# Replacements in a two-helix minibinder against a Clostridium Tyr recombinase domain

The starting design is a 68-residue minibinder that lays two helices across a largely helical surface of a Tyr recombinase domain-containing protein from Clostridium.

Target sequence: MKSKKNGRYYIAALIARTCGLRCGEILGLTWGDIDFKNNTLKVNKQWKVNKKTKTHDFGALKSKKSYRIVPIPAPTIKELLEYRKVAIPDINNRIIPCTGGSIKKFLNPIAGISIHELRHTYATLLIGNGIDFKTAAQLLGHDVQQTLKTYSHVTDEMFNRATEKISKIF

Starting binder: MSGLSNEELARLWVWLHREIKETIRRLEEVDRRGEGPEEREEERILGRRLITLGMLFIEAYNEIERRA

The predicted pose of the binder on its target:
């Protein structure tokens, strides 16, 4: 039931959490961007509204730092392969042929969480696994200031969440 | 971390949060000052500190979740 139709939203969330991509970058991913031999993905475009035509199309990323190659964890590769077996082909070869709004509508009721928040969790996990913040900035496609702001925000969210539980332990 | 009392873990948790926030603030200041050799060395030291604090923060978070 929550199979083929909802599988794309699960894959979008998984990519955000385990590879740290922005929503537009996820929506712009094509199967050609995945290197299944080296378990990497290439971030080189986004899916955005073309201001002239008022339709969605592939568009350039905002900065040079946004163009990057990101490793894909083995469990995520496994899920991508399973998803590919049942995914409906898209004329543009997109992995997740949907809108950002449809992802939000799917994720919000389930976990109250956005693609942006999942990407921030990725950043925190990089720190927790000993990845220096400059390498993390590179993987996120951020400059240093943006990466530091991201860490600060996610750290605050985690602190508030766990602090409530400390009062119950105490 | 499993050897800490609940009270010790709570104190560590608050301390880690505060130190991470301060380290980030200092890194933001260093980054704004520019990229001279003194700034690069200070960034390296603070960056290493942030890594250690972040790893401990995640460990503490996981331990709080385990106890709760």
């Amino acid at each position: 039931m929550k199979s083929k139709k909802n599988g794309r939203y699960y894959i979008a969330a998984l990519i955000a959490r385990t590879c740290g991509l922005r929503c537009g970058e996820i929506l712009g991913l094509t199967w050609g961007d995945i290197d299944f031999k080296n378990n990497t993905l290439k971030v080189n475009k986004q899916w955005k509204v073309n201001k002239k035509t008022k339709t969605h199309d592939f568009g350039a990323l905002k900065s040079k730092k946004s163009y990057r190659i990101v490793p894909i964890p083995a469990p995520t590769i496994k899920e991508l392969l399973e998803y590919r077996k049942v995914a409906i082909p898209d004329i543009n070869n997109r992995i997740i042929p949907c809108t950002g709004g449809s992802i939000k509508k799917f994720l919000n009721p389930i976990a109250g969480i956005s693609i942006h928040e999942l990407r921030h969790t990725y950043a925190t996990l990089l720190i927790g696994n000993g990845i220096d913040f400059k390498t993390a900035a590179q993987l996120l496609g951020h400059d240093v200031q943006q990466t530091l702001k991201t860490y600060s925000h996610v750290t605050d969210e985690m602190f508030n969440r766990a602090t409530e539980k400390i009062s119950k332990i105490f | 971390m499993s050897g800490l009392s609940n009270e010790e873990l709570a104190r560590l948790w608050v301390w880690l949060h505060r130190e991470i926030k301060e380290t980030i603030r200092r890194l933001e200041e260093v980054d704004r000052r520019g990229e001279g050799p003194e700034e690069r060395e200070e960034e390296r030291i603070l960056g290493r500190r942030l890594i250690t604090l972040g790893m401990l923060f995640i460990e503490a978070y996981n331990e709080i979740e385990r106890r709760a």

Every structure and binding effect described here is predicted by computation, not measured. Residues numbered above 100 belong to the target, and the rest to the binder.

Binder helix 1 runs from target Ile169, past Phe159 and Asp156, to Gln145. Helix 2 returns from target Phe133, along the loop around Gly130 and over Met158, to Lys165.

## 1. M55L

The predicted effect of M55L is negative, so the starting design remains the baseline. Binder Met55 lies against target Gly128 and Gly130, whereas leucine only grazes Thr124. A flexible, unbranched chain may fit this glycine-lined surface better.

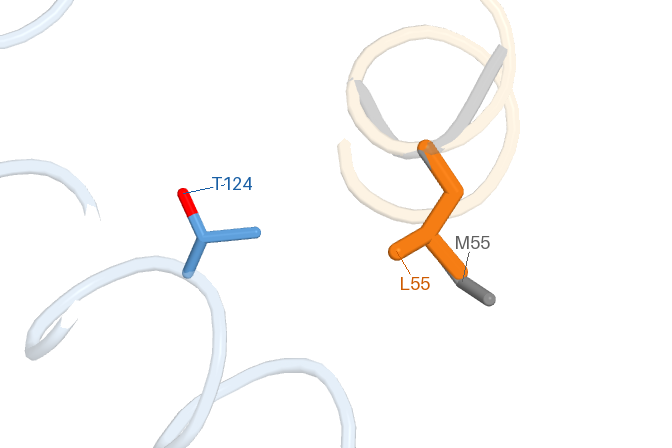
M55L near target Thr124, with the old binder overlaid on the new pose: old side chain gray, new one orange, target residues blue. Only one of the repeated predictions is pictured each time, with dashes for its possible hydrogen bonds; the text goes by what most predictions agree on, which may be fewer bonds.

## 2. E7K+V14N+I20T+E65D

Predicted affinity decreases with E7K+V14N+I20T+E65D, and the candidate is dropped. Binder Asn14 still meets target Phe159, Thr20 meets Thr155, Asp65 keeps the salt bridge to Lys165, and Lys7 stays peripheral. The contacts do not explain the loss, though greater polarity at 14 and 20 might.

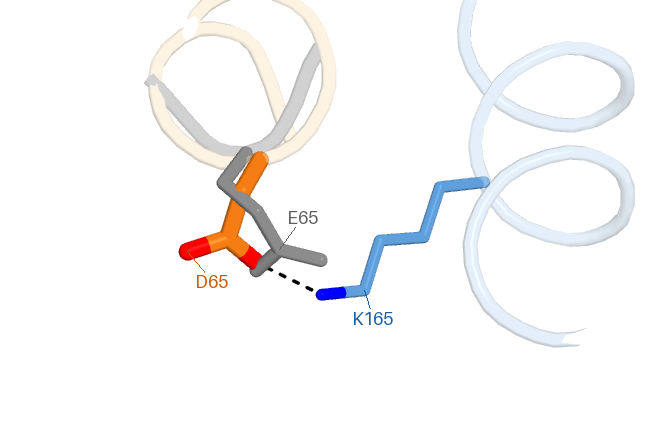
E65D beside target Lys165.

## 3. G54I

G54I leaves predicted affinity about the same and is not retained. Binder Gly54 hardly reaches the target, while isoleucine contacts Ile127, Tyr151 and Thr155. There is evidently room here, but the separation of binder Ile58 from target Met158 may offset the gain.

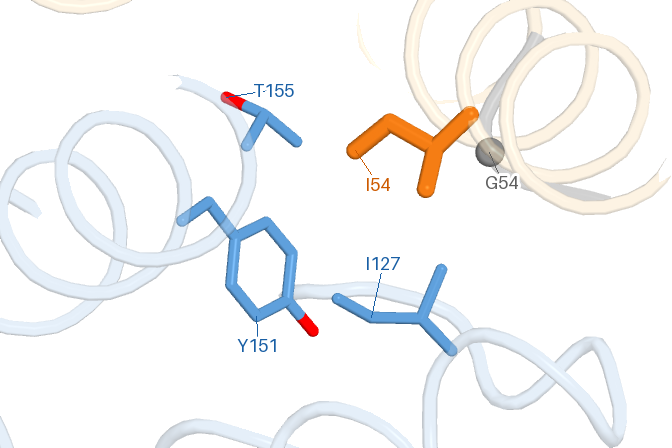
G54I with target Ile127, Tyr151 and Thr155.

## 4. I51L

I51L is computed to be roughly neutral, and the baseline stands. Leucine keeps the contact with target Gly130 and gives up Asp132, while binder Ala68 picks up Ile169. The target loop seems to accept either aliphatic shape.

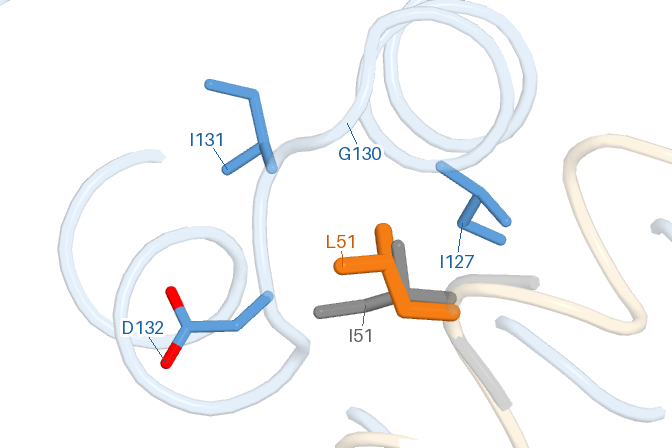
I51L beside target Ile127, Gly130, Ile131 and Asp132.

## 5. G47A+L50E+I64Q

G47A+L50E+I64Q is computed to be strongly unfavorable and is discarded. The candidate cannot be placed reliably on the target, so its contacts are unknown. In the baseline, binder Gly47 sits near target Phe133, Leu50 against Tyr151, and Ile64 against Ala162 and Ile166. Burying a charge and an amide at the latter two sites is plausibly costly.

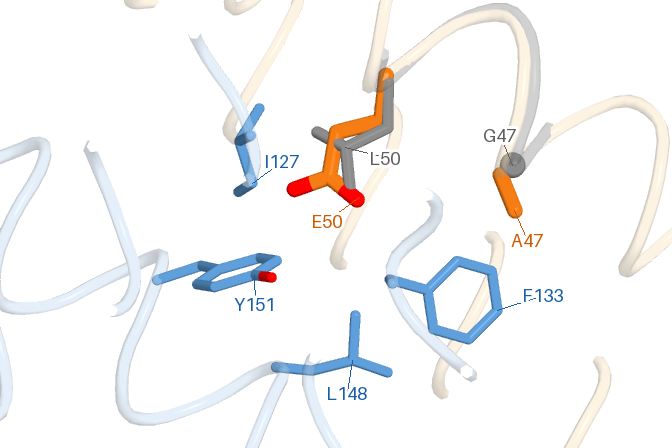
L50E and G47A overlaid on the earlier pose, with target Ile127, Phe133, Leu148 and Tyr151.

## 6. H17R+D31M+I64V

Predicted affinity decreases sharply with H17R+D31M+I64V, which is set aside. Binder Arg17 forms a salt bridge with target Asp156, and Val64 keeps isoleucine's partners. However, target Gln145 loses its hydrogen bonds to binder positions 28 and 31, and Thr163 loses its bond to Trp13. These losses may outweigh the new charge pair, though no single replacement can be blamed.

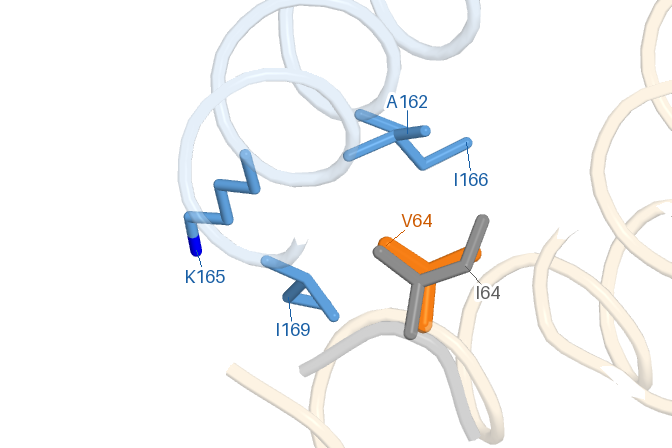
I64V among target Ala162, Lys165, Ile166 and Ile169.

## 7. F57H

F57H is predicted to weaken binding, so phenylalanine stays. Binder Phe57, in helix 2, spans target Thr155, Met158 and Phe159. The smaller, more polar histidine loses Phe159, and the bond from binder Trp13 to Thr163 also disappears. This patch appears to prefer a full hydrophobic ring.

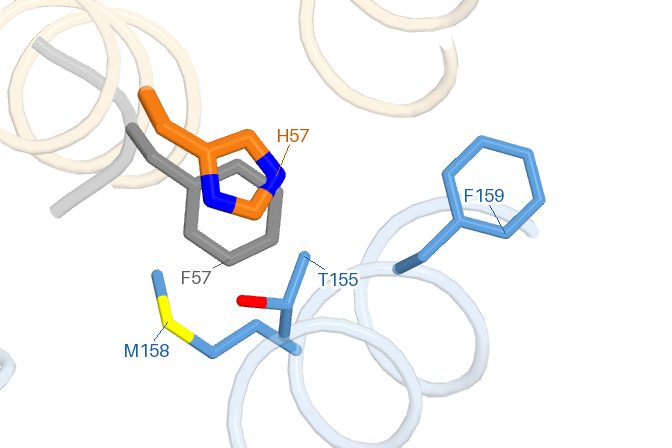
F57H facing target Thr155, Met158 and Phe159.

## 8. L27N+D31N+L50V+I51N

L27N+D31N+L50V+I51N has a negative predicted effect and is not kept. Binder Asn27 hydrogen-bonds to target Gln145 and Asn51 to the Phe133 backbone, while Val50 still touches Tyr151. Yet position 27 leaves Phe133, position 31 loses its bond to Gln145, and binder Ile24 and Glu28 lose packing. The new polar contacts apparently do not repay those losses.

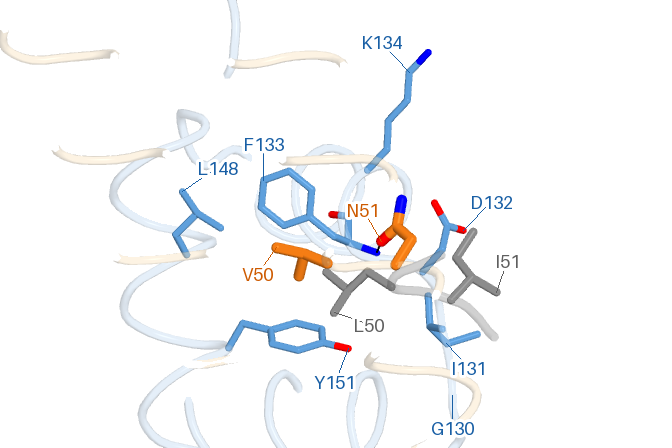
I51N and L50V with target Gly130 through Lys134, Leu148 and Tyr151.

## 9. G47N

G47N is predicted to strengthen binding and becomes the baseline. Where glycine in binder helix 2 only brushes target Phe133, asparagine rests against Asp132 and Phe133 and hydrogen-bonds to the Phe133 backbone. Binder Ile58 also reaches Ile127. Loops often leave backbone groups unpaired, which likely makes a short polar side chain useful here.

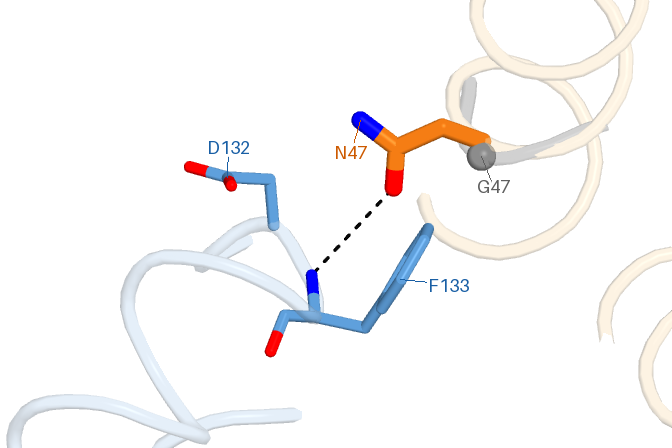
G47N next to target Asp132 and Phe133.

## 10. E28M+R32K+G54F

Predicted affinity increases with E28M+R32K+G54F, and all three replacements carry forward. Binder Met28 preserves the contacts with target Gln145 and Leu148 and adds Lys149, while Lys32 remains marginal. Phe54 fills the space beside target Ile127, Tyr151 and Val154. Added nonpolar packing is a reasonable explanation, but Phe54 is not tested alone, and the neutral G54I suggests that filling this space is not enough in itself.

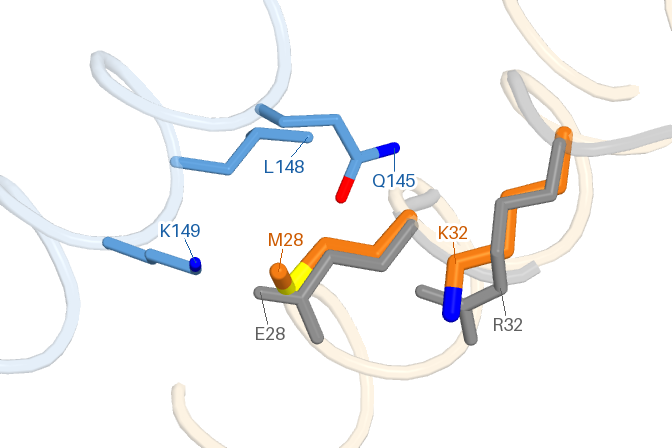
E28M and R32K near target Gln145, Leu148 and Lys149.

## 11. H17Y+I24L+N47D+M55R

H17Y+I24L+N47D+M55R is computed to be favorable and is the new baseline. Binder Tyr17 keeps a hydrogen bond to target Asp156 and now also leans against it, while Leu24 retains isoleucine's partners. Asp47 bonds to the Phe133 backbone despite the nearby negative charge of target Asp132, and Arg55 bonds to the Gly128 backbone. These backbone bonds may drive the gain, but the four contributions cannot be separated.

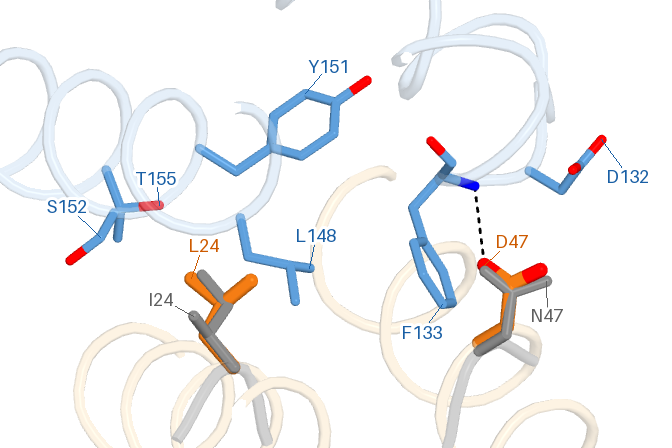
I24L and N47D with target Asp132, Phe133, Leu148, Tyr151, Ser152 and Thr155.

## 12. E7D+I20F+L24M+K32S

The predicted effect of E7D+I20F+L24M+K32S is negative, and the baseline holds. Binder Phe20 extends to target Ile127 and Tyr151, while Phe54 shifts off Tyr151, suggesting that the two rings compete for space. Met24 keeps the same partners, and the shorter Asp7 and Ser32 have no stable contact.

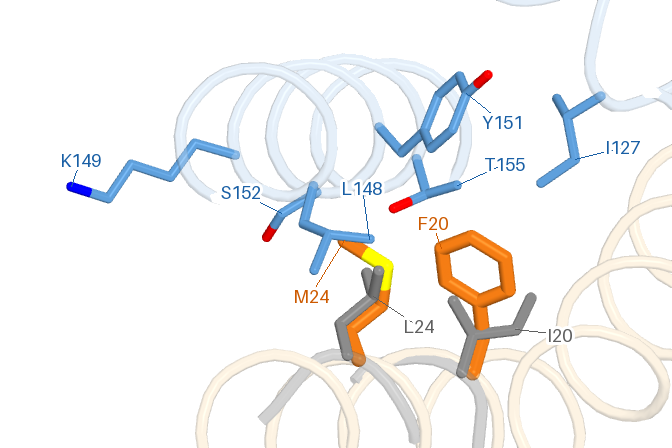
L24M and I20F with target Ile127, Leu148, Lys149, Tyr151, Ser152 and Thr155.

## 13. I51E+F57N+I64L

I51E+F57N+I64L is predicted to weaken binding greatly and is discarded. Binder Asn57 only skims target Met158, abandoning Thr155 and Phe159. Glu51 stays on Gly130, and Leu64 trades Ala162 for Lys165. Losing the ring at 57 probably contributes, as F57H suggests, and binder Trp13 again loses its bond to Thr163.

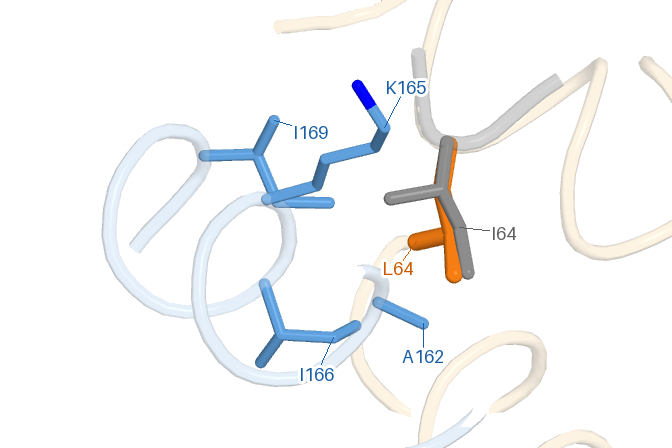
I64L among target Ala162, Lys165, Ile166 and Ile169.

## 14. N6F+D31I+A68G

Predicted affinity hardly moves with N6F+D31I+A68G, so none is adopted. Binder Phe6 adds target Ile166, and Ile31 exchanges the Gln145 hydrogen bond for contact with Phe133 and Leu148. Gly68 lets go of Lys165, and binder Met28 loses its backbone bond to Gln145. Gains and losses may cancel.

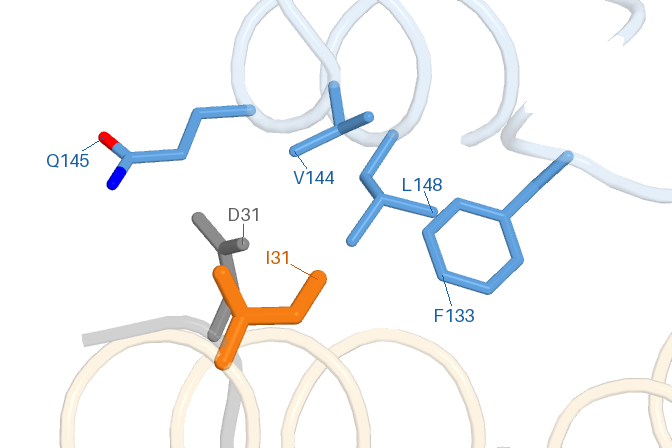
D31I with target Phe133, Val144, Gln145 and Leu148.

## 15. F54Y

The predicted effect of F54Y is neutral, and Phe54 stays. Tyrosine keeps target Ile127 and hydrogen-bonds to Thr155, but loses Tyr151 and Val154. This looks like an even exchange of packing for polar contact.

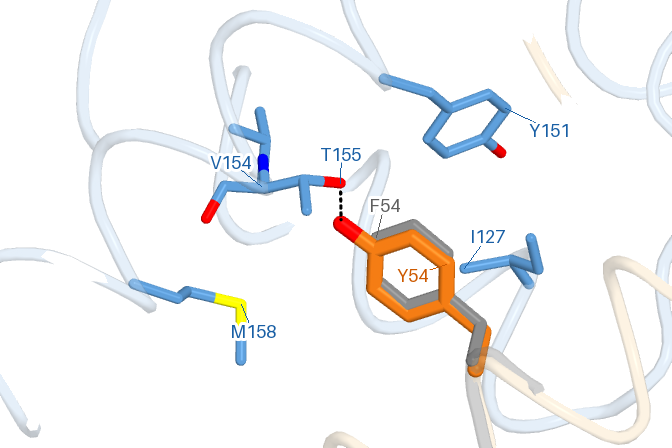
F54Y among target Ile127, Tyr151, Val154, Thr155 and Met158.

## 16. L50Y

L50Y is computed to be unfavorable and is dropped. Binder Leu50 touches target Ile127, and tyrosine additionally reaches Tyr151. Meanwhile, binder Phe54 loses Tyr151 and Leu24 loses Leu148, so the larger ring seems to gain its contact at its neighbors' expense.

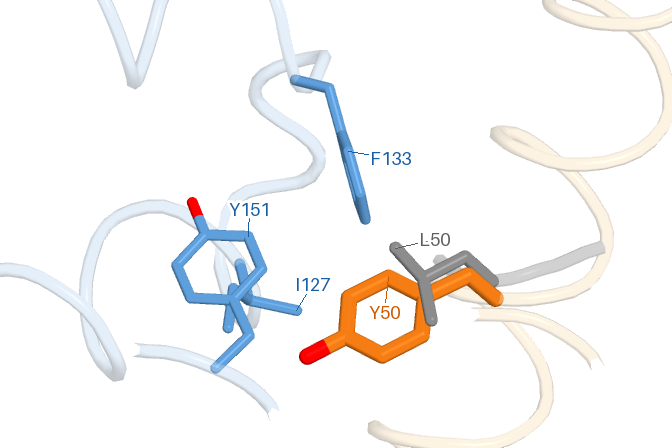
L50Y beside target Ile127, Phe133 and Tyr151.

## 17. I51A

With I51A, predicted affinity decreases, and isoleucine is retained. Alanine scarcely reaches target Gly130, binder Arg55 loses its hold on Gly128, and Phe54 leaves Val154. Bulk at 51 may help seat this stretch of helix 2, consistent with the tolerance for leucine.

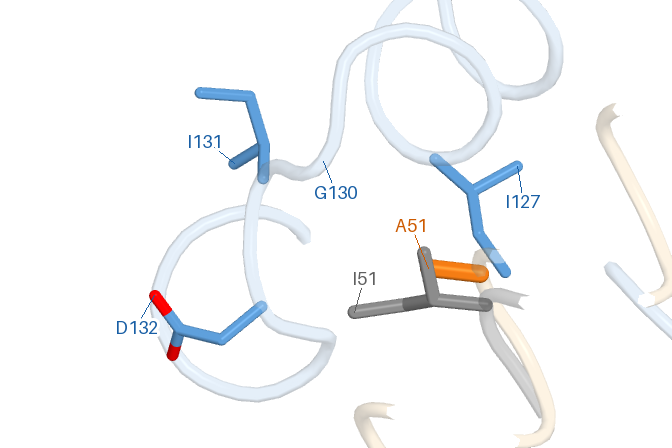
I51A beside target Ile127, Gly130, Ile131 and Asp132.

## 18. N6W

N6W makes no clear difference to predicted binding and is not adopted. Near the start of binder helix 1, tryptophan keeps target Ile169 and swaps Phe170 for Ile166. Binder Ala10 and Arg67 lose Ile166 and Ile169 respectively, so the ring may simply take over surface already covered.

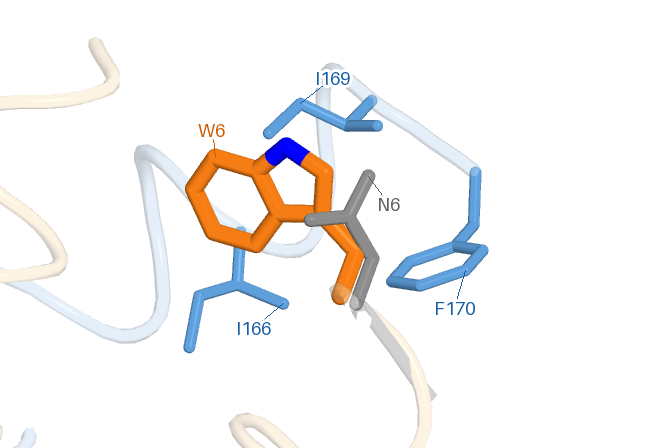
N6W near target Ile166, Ile169 and Phe170.

## The resulting design

Candidate 11 is the best overall. It carries H17Y+I24L+E28M+R32K+G47D+G54F+M55R, with a confidently modelled interface and a large predicted improvement over the start.

Final binder: MSGLSNEELARLWVWLYREIKETLRRLMEVDKRGEGPEEREEERILDRRLITLFRLFIEAYNEIERRA

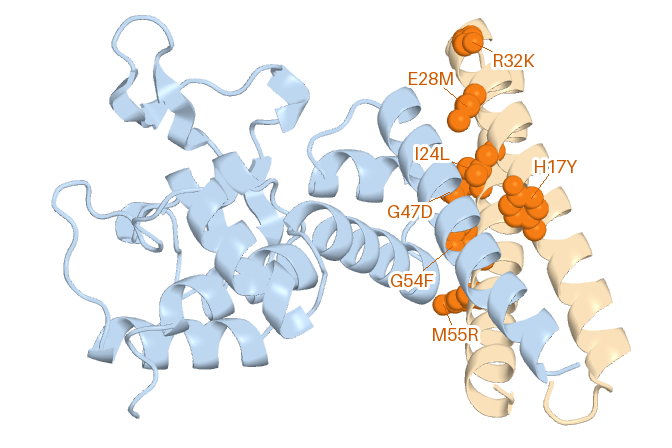
The final complex, with the target pale blue, the binder pale orange and side chains that differ from the start as orange spheres.

## What this target wants

The predictions favor a hydrophobic center. Binder Phe57 covers target Thr155, Met158 and Phe159, alongside Trp13, which is never varied. Position 54 takes phenylalanine or tyrosine against Ile127, and position 51 takes isoleucine or leucine against Gly130. Aliphatic residues at 20, 24, 27, 50 and 64 complete this face.

Around that center, they favor hydrogen bonds to the target backbone: asparagine or aspartate at 47 for Phe133, and arginine at 55 for Gly128. Only Asn47 shows a benefit alone. Asp47, Arg55, Tyr17, Met28 and Phe54 are supported as members of combinations.

The predictions disfavor polar replacements for Phe57, alanine at 51, leucine at 55, and a ring that crowds Phe54 from position 50 and possibly 20. Combinations that make the aliphatic face polar also fare poorly, and a large ring at position 6 brings no predicted gain.